Substitutions in a nanobody against an Oppiidae gamma-glutamylcyclotransferase family protein

The binder covers a surface of helices and loops on a gamma-glutamylcyclotransferase family protein from Oppiidae, where aromatic side chains mingle with acidic ones. All structures and binding outcomes here are computed, and none has been tested experimentally.

Target sequence: MSRHLMFVYGTLKTGQPNHYLMNDSENGVAQFVAKGQTMDKWPLVIASKYNIPFLLHKKDFGKRICGEIYSVDNKMRHFLDEFESHPSYYRRLETEVTLEDGSVMKPWIYFLLDFKPQFLDLVTYSCYDSYGDHGLPYVESEQTSSVDDMNQ

Starting nanobody: QVQLVESGGGSVQAGGSLRLSCAASGNTSSVLSMGWFRQAPGKEREGVAALLTRKGKTYYADSVKGRFTVSLDNAKNTVYLQMNSLKPEDTALYYCAALSGRFYIDLFSPSRVSYWGQGTQVTVSA

A model of the two together, with the target as the first chain:
Amino acid sequence: MSRHLMFVYGTLKTGQPNHYLMNDSENGVAQFVAKGQTMDKWPLVIASKYNIPFLLHKKDFGKRICGEIYSVDNKMRHFLDEFESHPSYYRRLETEVTLEDGSVMKPWIYFLLDFKPQFLDLVTYSCYDSYGDHGLPYVESEQTSSVDDMNQ
Amino acid sequence: QVQLVESGGGSVQAGGSLRLSCAASGNTSSVLSMGWFRQAPGKEREGVAALLTRKGKTYYADSVKGRFTVSLDNAKNTVYLQMNSLKPEDTALYYCAALSGRFYIDLFSPSRVSYWGQGTQVTVSA
């Protein structure tokens, strides 16, 4: 069986709102390998009305990105490509990640390559946490909102 | 790819009930939310009811809360819309919708819909 290394840094991480998709056997197989950080700095921002993390492809801007490496089968890779709309929206690229033991792996990471420059003016994060002290929790529902357009 | 086929539309008098069905086939594991939109003549397509396929949580437009119920039969890959206490203003072409990808939570935005059915007509007479 072909296996691929995939680095997740956002809502798919352990303890984050979409992590259950990594554990759903209908999507394929994902096995945790290690925690790590990107070798280089990248801008991870929280944007849209749903407070979604976006990893922008601008090297040496922002911070080193905390994440988790998974070994995924072809079925899970296909699910993740569809989830990230690869290649039309996000592009997965092999990118160096330093593990906690100091070793280096080169997993696939999903980046947004085509983005408006004003997104670089947003706060950048190293370790995404939907429940962190940034006031931008991941929004899963339009049922209740102080924002007038939440009924969309 | 995912194909959506609606059924159950028809004509009913005000105060009546109808149940719409939407059978999904193809790569249904990629579908993370499903729901219903409607379009009355001369109006824009609007969201009616939706659910998250994995968590089962349901969402409704204000105009249908308490009257409509959306549900999912996972074994049949079929989403239902139970419409009770129907009003003439519920008359519309009803579309099944399925969302995949990271914007699957944007439940009532037509531009985020990944797959549409062909629609089924609901007509409510006074």
């Amino acid at each position: 069986m072909s296996r691929h290394l995939m680095f997740v840094y956002g809502t798919l991480k352990t303890g984050q709102p979409n992590h259950y998709l990594m554990n759903d056997s209908e999507n394929g197989v994902a096995q945790f390998v290690a925690k790590g950080q990107t070798m280089d700095k990248w801008p991870l921002v929280i944007a849209s009305k749903y407070n979604i993390p976006f990893l922008l492809h601008k090297k040496d801007f922002g911070k080193r990105i905390c994440g988790e490496i998974y070994s995924v089968d072809n079925k899970m890779r296909h699910f993740l490509d569809e989830f990230e709309s690869h290649p039309s929206y996000y592009r997965r690229l092999e990118t160096e990640v330093t593990l906690e033991d100091g070793s280096v792996m080169k997993p696939w990471i999903y980046f947004l390559l085509d983005f408006k420059p004003q997104f670089l003016d947003l706060v950048t994060y190293s370790c995404y946490d939907s429940y962190g002290d940034h006031g931008l929790p991941y929004v899963e529902s339009e049922q209740t909102s102080s924002v007038d357009d939440m009924n969309q | 790819q995912v194909q959506l086929v609606e059924s159950g539309g028809g004509s009913v008098q005000a105060g009546g009930s109808l149940r719409l069905s939407c059978a999904a086939s193809g790569n249904t594991s990629s579908v993370l939310s499903m729901g219903w939109f409607r379009q009355a003549p001369g109006k824009e397509r609007e969201g009616v009811a939706a659910l998250l396929t994995r968590k089962g949580k349901t969402y409704y437009a204000d105009s249908v809360k308490g009257r409509f119920t959306v549900s999912l039969d996972n074994a049949k890959n079929t989403v239902y819309l139970q419409m009770n206490s129907l009003k003439p203003e519920d008359t519309a072409l009803y579309y099944c919708a399925a969302l995949s990808g990271r914007f699957y939570i944007d439940l009532f935005s037509p531009s985020r819909v990944s797959y549409w059915g062909q629609g089924t007509q609901v007509t409510v007479s006074a």

Residues are numbered sequentially along each chain, without an antibody numbering scheme. Initially, the binder's CDR1 rests against target L21, E26, F79, E82 and F83. CDR2 forms salt bridges with target D24 and E140, and CDR3 reaches target Y50, I52 and E84, among others. Each step alters the binder and is compared with the incumbent, the best design up to that point.

The first step is F103W, and its predicted effect on binding is unfavorable. In CDR3, F103 lies against target I52 and F54. Tryptophan keeps both and adds target Y50, but binder Y104 loses its hydrogen bond to target Y20. The larger ring may disturb the neighboring part of the loop.

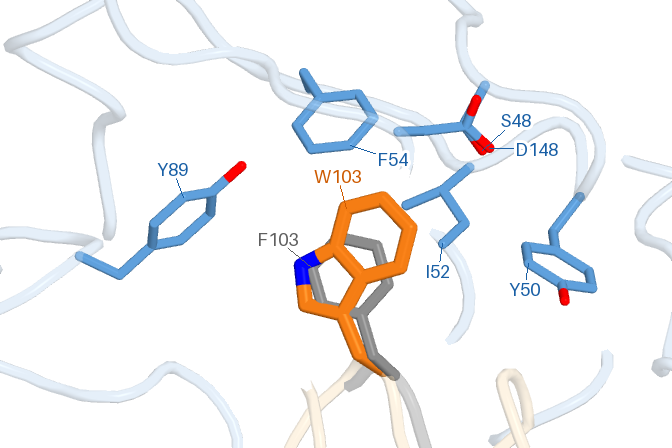
F103W near target Y50, I52 and F54, with the old side chain gray, the new one orange and target residues blue. Only one of the repeated predictions is pictured each time, with dashes for its possible hydrogen bonds; only those that persist from model to model count as bonds in the text.

Binding is next evaluated for Y59S+Y104V, which is predicted to hurt it. In CDR2, serine gives up the tyrosine's contact with target S141. In CDR3, Y104 hydrogen-bonds to target N18 and Y20 and touches F83, whereas valine, lacking a hydroxyl, settles against target E140 and S141. The pose shifts, and binder I105 leaves target Y50 and Y138. Either substitution could be responsible.

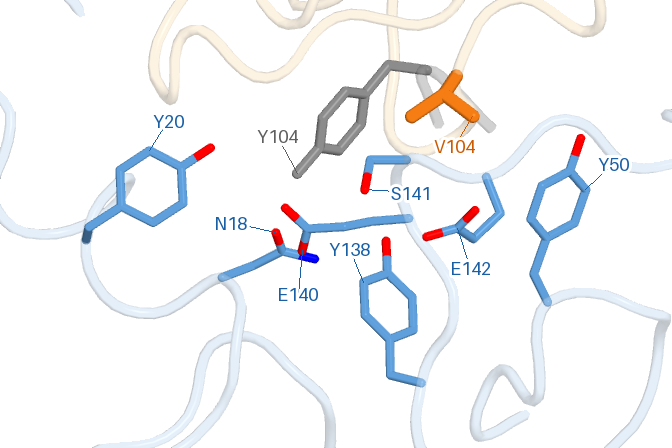
Y104V among target N18, Y20, E140 and S141.

According to the prediction, S29A+L107E makes the binder much worse at holding the target. S29 in CDR1 touches target E26, while L107 in CDR3 has no lasting contact. The variant cannot be placed reliably. Added negative charge may suit this acidic surface poorly, but the two effects are not separated.

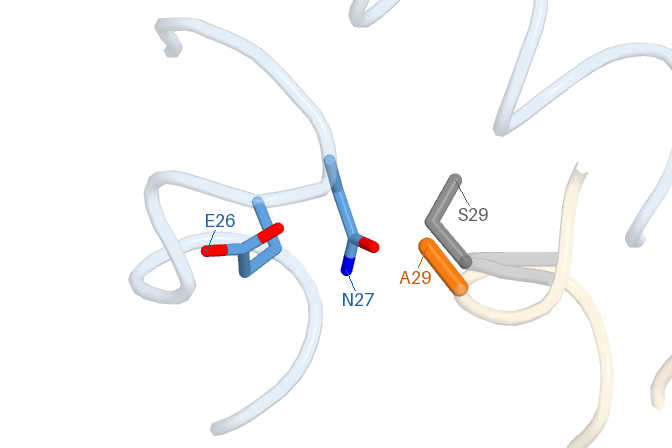
S29A beside target E26 and N27.

Bearing F108P, the binder is expected to bind far less strongly. F108 in CDR3 only grazes target E142, so lost contact hardly explains why no dependable pose emerges. Proline restricts the backbone and may distort the loop.

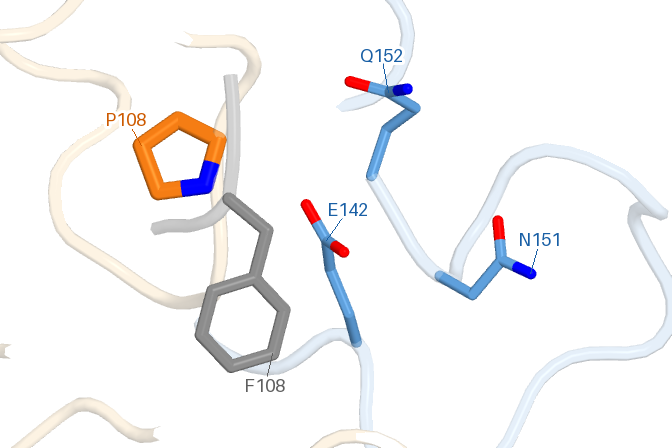
F108P near target E142, N151 and Q152, with the variant overlaid on the earlier pose.

For Y59L, the computed effect is strongly unfavorable. Y59 rests on target S141, and with leucine the binder's position becomes uncertain. Since the earlier serine variant also loses ground, the tyrosine's reach or ring may matter at this loop.

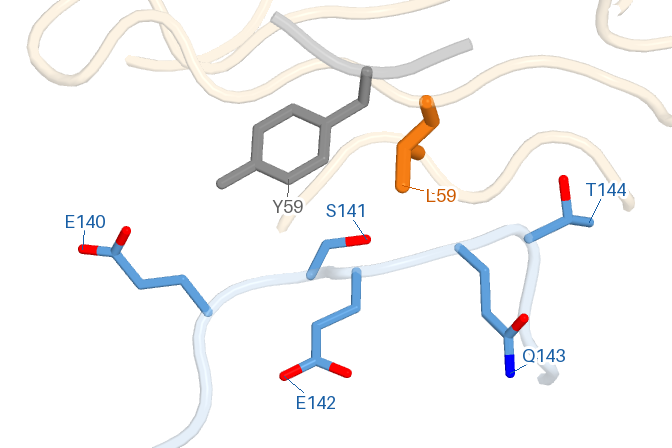
Y59L beside target E140, S141 and E142.

Evaluation of L32R+F108Y predicts a loss of binding. L32 in CDR1 sits among target L21, F79 and F83, a hydrophobic patch likely to accommodate a charge poorly. The other substitution adds a hydroxyl to a ring that scarcely reaches target E142. No reliable pose is available to apportion the loss.

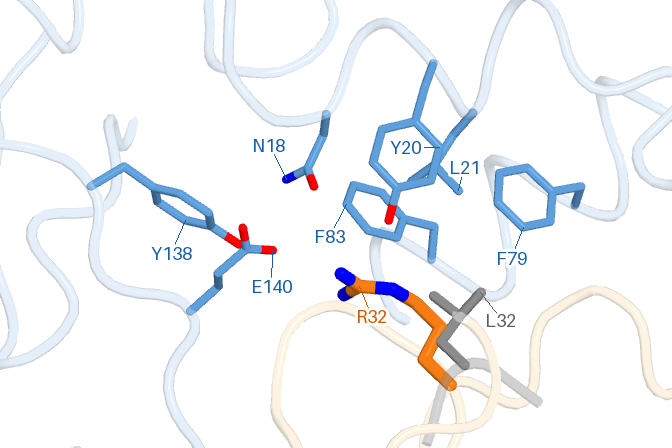
L32R near target L21, F79 and F83.

The prediction for F108K is a binder better at holding the target, and it becomes the incumbent. Lysine makes no persistent contact, but the pose shifts. Binder F103 gains target Y50 and V147, and binder Y104 gains target E140. Binder L32 loses target L21 and F79, and binder R102 loses a hydrogen bond to the backbone of target P53. The benefit seems indirect, perhaps from positive charge near an acidic loop.

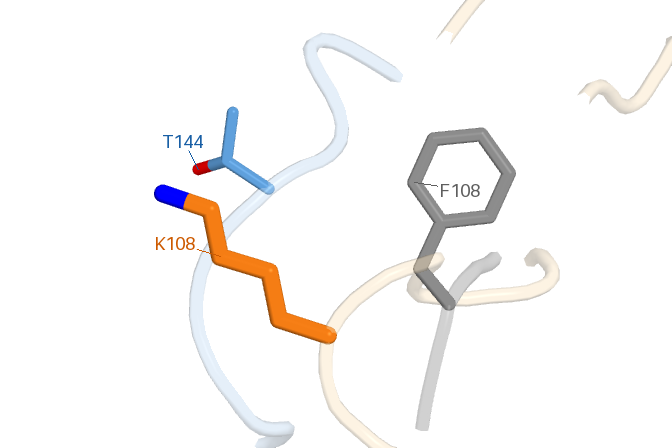
F108K near target T144, with the old binder overlaid on the new pose.

With S30Y+R102H, the binder is modelled to bind much more weakly. S30 in CDR1 touches target E82. R102 in CDR3 lies on target F83, shares a backbone hydrogen bond with it and forms a salt bridge with target E84. The variant has no trustworthy pose. Histidine, shorter and mostly neutral, probably cannot keep that bridge, though tyrosine may also crowd position 30.

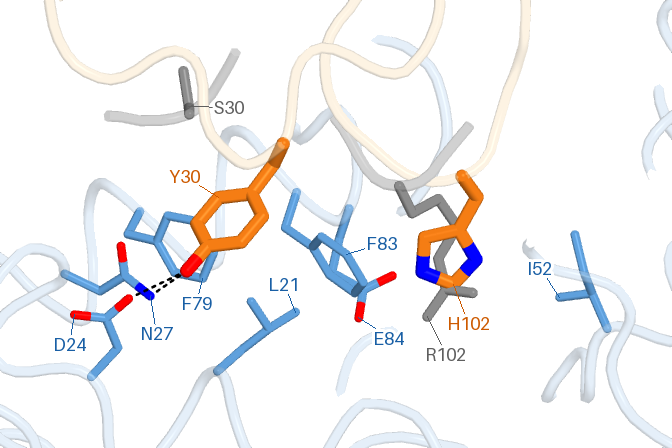
S30Y and R102H near target F79, F83 and E84.

R102Y+D106V has a markedly unfavorable predicted effect. It removes the charge paired with target E84 and replaces the CDR3 aspartate that touches target T144. Again the placement is unresolved. Both variants lacking R102 fare badly, which suggests that the salt bridge matters, although each carries a second substitution.

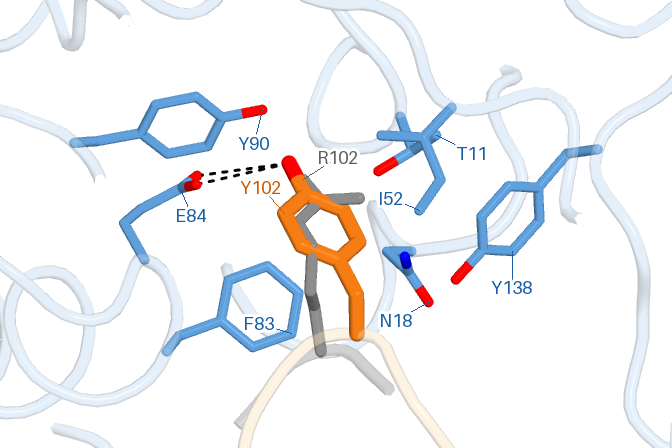
R102Y among target F83, E84 and Y90.

Binding is then assessed for L32R+K57R, which is predicted to impair it. R32 trades the leucine's contact with target F83 for a hydrogen bond to target Y20. In CDR2, K57 forms a salt bridge with target E142, which arginine only brushes. The pose shifts and binder R102 gains target I52, apparently too little to compensate.

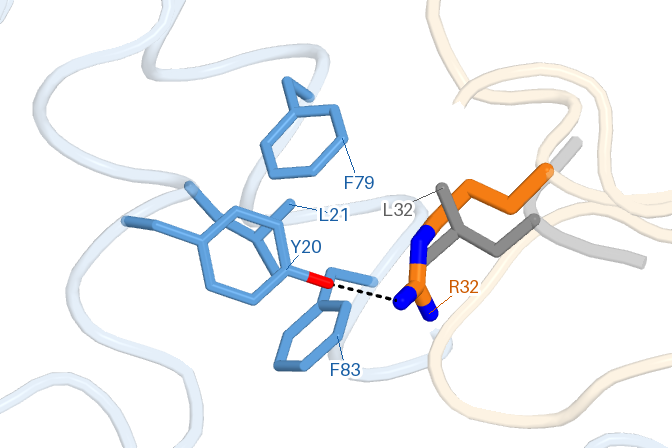
L32R beside target Y20, L21, F79 and F83.

By the prediction, L52I+G101V leaves the binder far less able to hold the target. L52 in CDR2 just reaches target S141, and G101 in CDR3 skims target E82 and F83. No convincing pose results, and such light contacts explain little. Both replacements branch close to the backbone and might strain their loops.

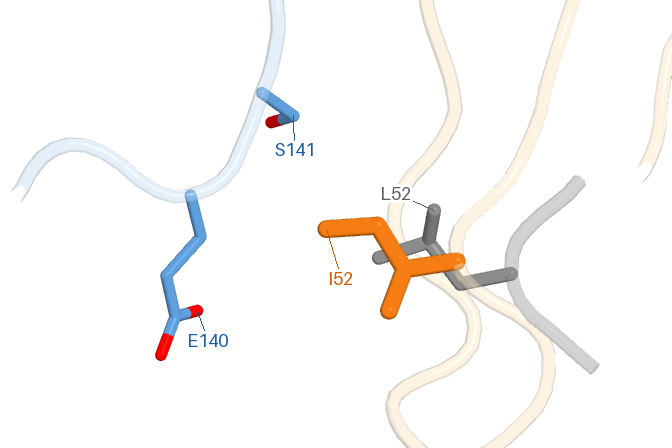
L52I near target E140 and S141.

Carrying L32I+Y104S, the binder is expected to bind much less strongly. The substitutions reshape the side chain against target F83 and remove the ring against target E140. The variant does not settle into a clear pose, so neither can be singled out from this step.

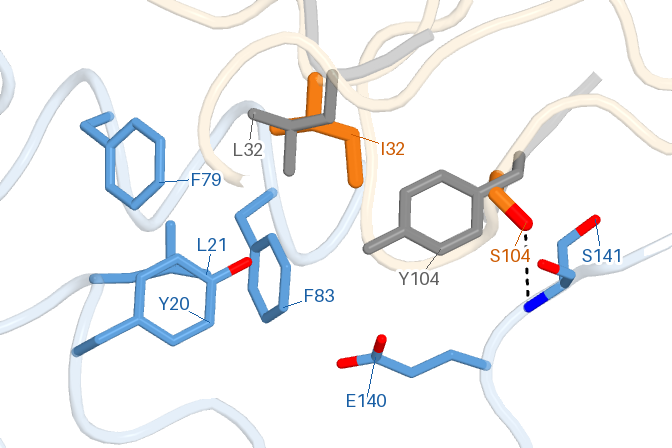
L32I and Y104S near target F79, F83, E140 and S141.

For L32I alone, the computed effect is strongly unfavorable, and the placement is again uncertain. This substitution therefore suffices for a large loss without Y104S. Isoleucine is as hydrophobic as leucine but branches earlier, suggesting that shape matters against target F83.

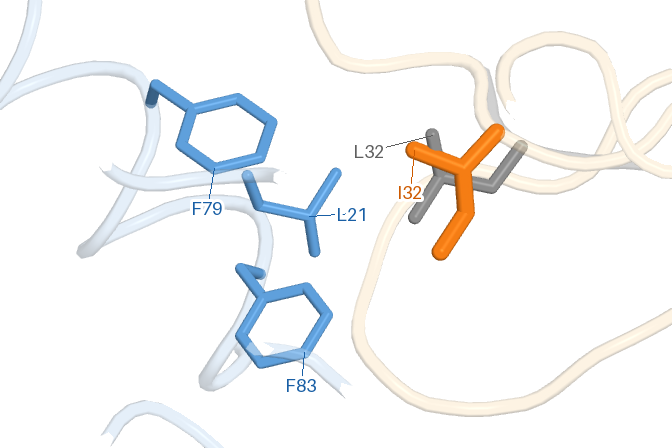
L32I facing target L21, F79 and F83.

Evaluated next, K55N is predicted to hurt binding badly. K55 in CDR2 lies against target Y20 and E140 and forms a salt bridge with the latter. The variant yields no reliable pose. Asparagine is shorter and uncharged, so it probably cannot serve both partners.

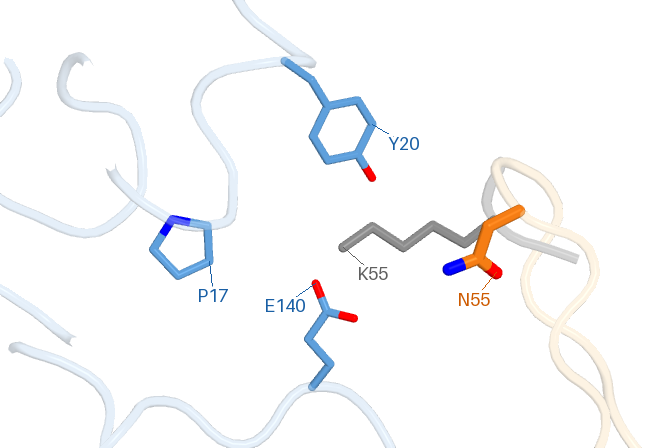
K55N near target P17, Y20 and E140, with the variant overlaid on the earlier pose.

According to the model, S100D makes the binder worse at holding the target. S100 in CDR3 makes only glancing contact with target E82. Aspartate puts a negative charge close to that glutamate, making repulsion a likely cause. Binder D106 also loses target T144.

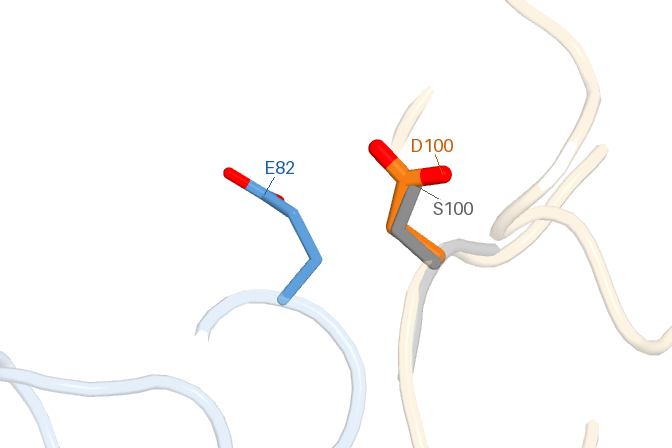
S100D beside target E82.

Bearing S29F+L99A, the binder is predicted to bind more strongly, and it becomes the incumbent. S29 only grazes target E26, N27 and F79, whereas phenylalanine nestles against target N27, K75, H78 and F79. Position 99 in CDR3 has no stable contact before or after. As the pose shifts, binder L32 regains target F79, R54 gains target L21, and K57 pairs with target E140. Some contacts go, including binder F103 with target Y50. The new ring packing plausibly contributes, but an indirect effect of L99A is not excluded.

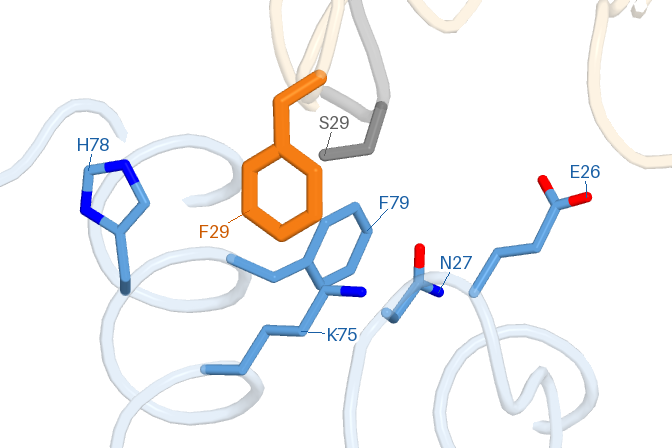
S29F among target N27, K75, H78 and F79.

The best design overall is S29F+L99A+F108K. Its predicted binding is far better than that of the starting nanobody, and its modelled interface is moderately confident.

Final sequence: QVQLVESGGGSVQAGGSLRLSCAASGNTFSVLSMGWFRQAPGKEREGVAALLTRKGKTYYADSVKGRFTVSLDNAKNTVYLQMNSLKPEDTALYYCAAASGRFYIDLKSPSRVSYWGQGTQVTVSA

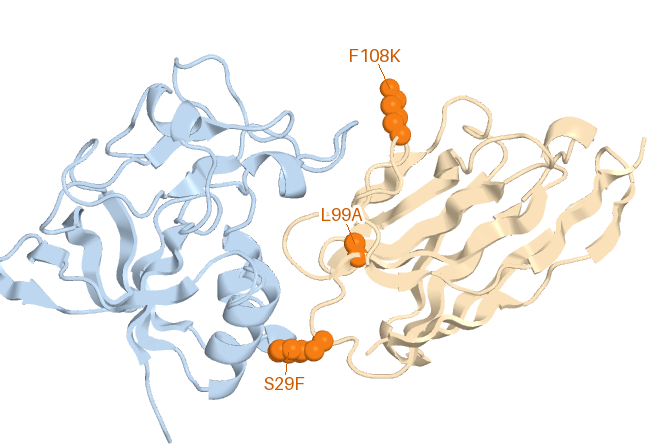
The final complex, with the target pale blue, the binder pale orange and the substituted side chains as orange spheres.

Against this target, the predictions favor hydrophobic packing on the helical patch around F79 and F83. Binder position 32 does best as leucine, and phenylalanine at 29, seen only together with A99, extends the contact toward target K75 and H78. They also favor long, positive side chains opposite the acids: binder K55 with target E140 and, less directly shown, R102 with target E84. Binder R54 and K57 form further salt bridges, to target D24 and E140, although R54 was never varied. Lysine is the preferred residue among those tried at 108, where it finally touches target Q143.

The favored binder also keeps its aromatics: Y59 at target E140 and S141, F103 at target I52 and Y89, and Y104 at target N18 and E140, though the last was only varied in pairs. The predictions disfavor an acid at binder position 100 beside target E82, isoleucine at 32, asparagine at 55, leucine at 59, tryptophan at 103 and proline at 108.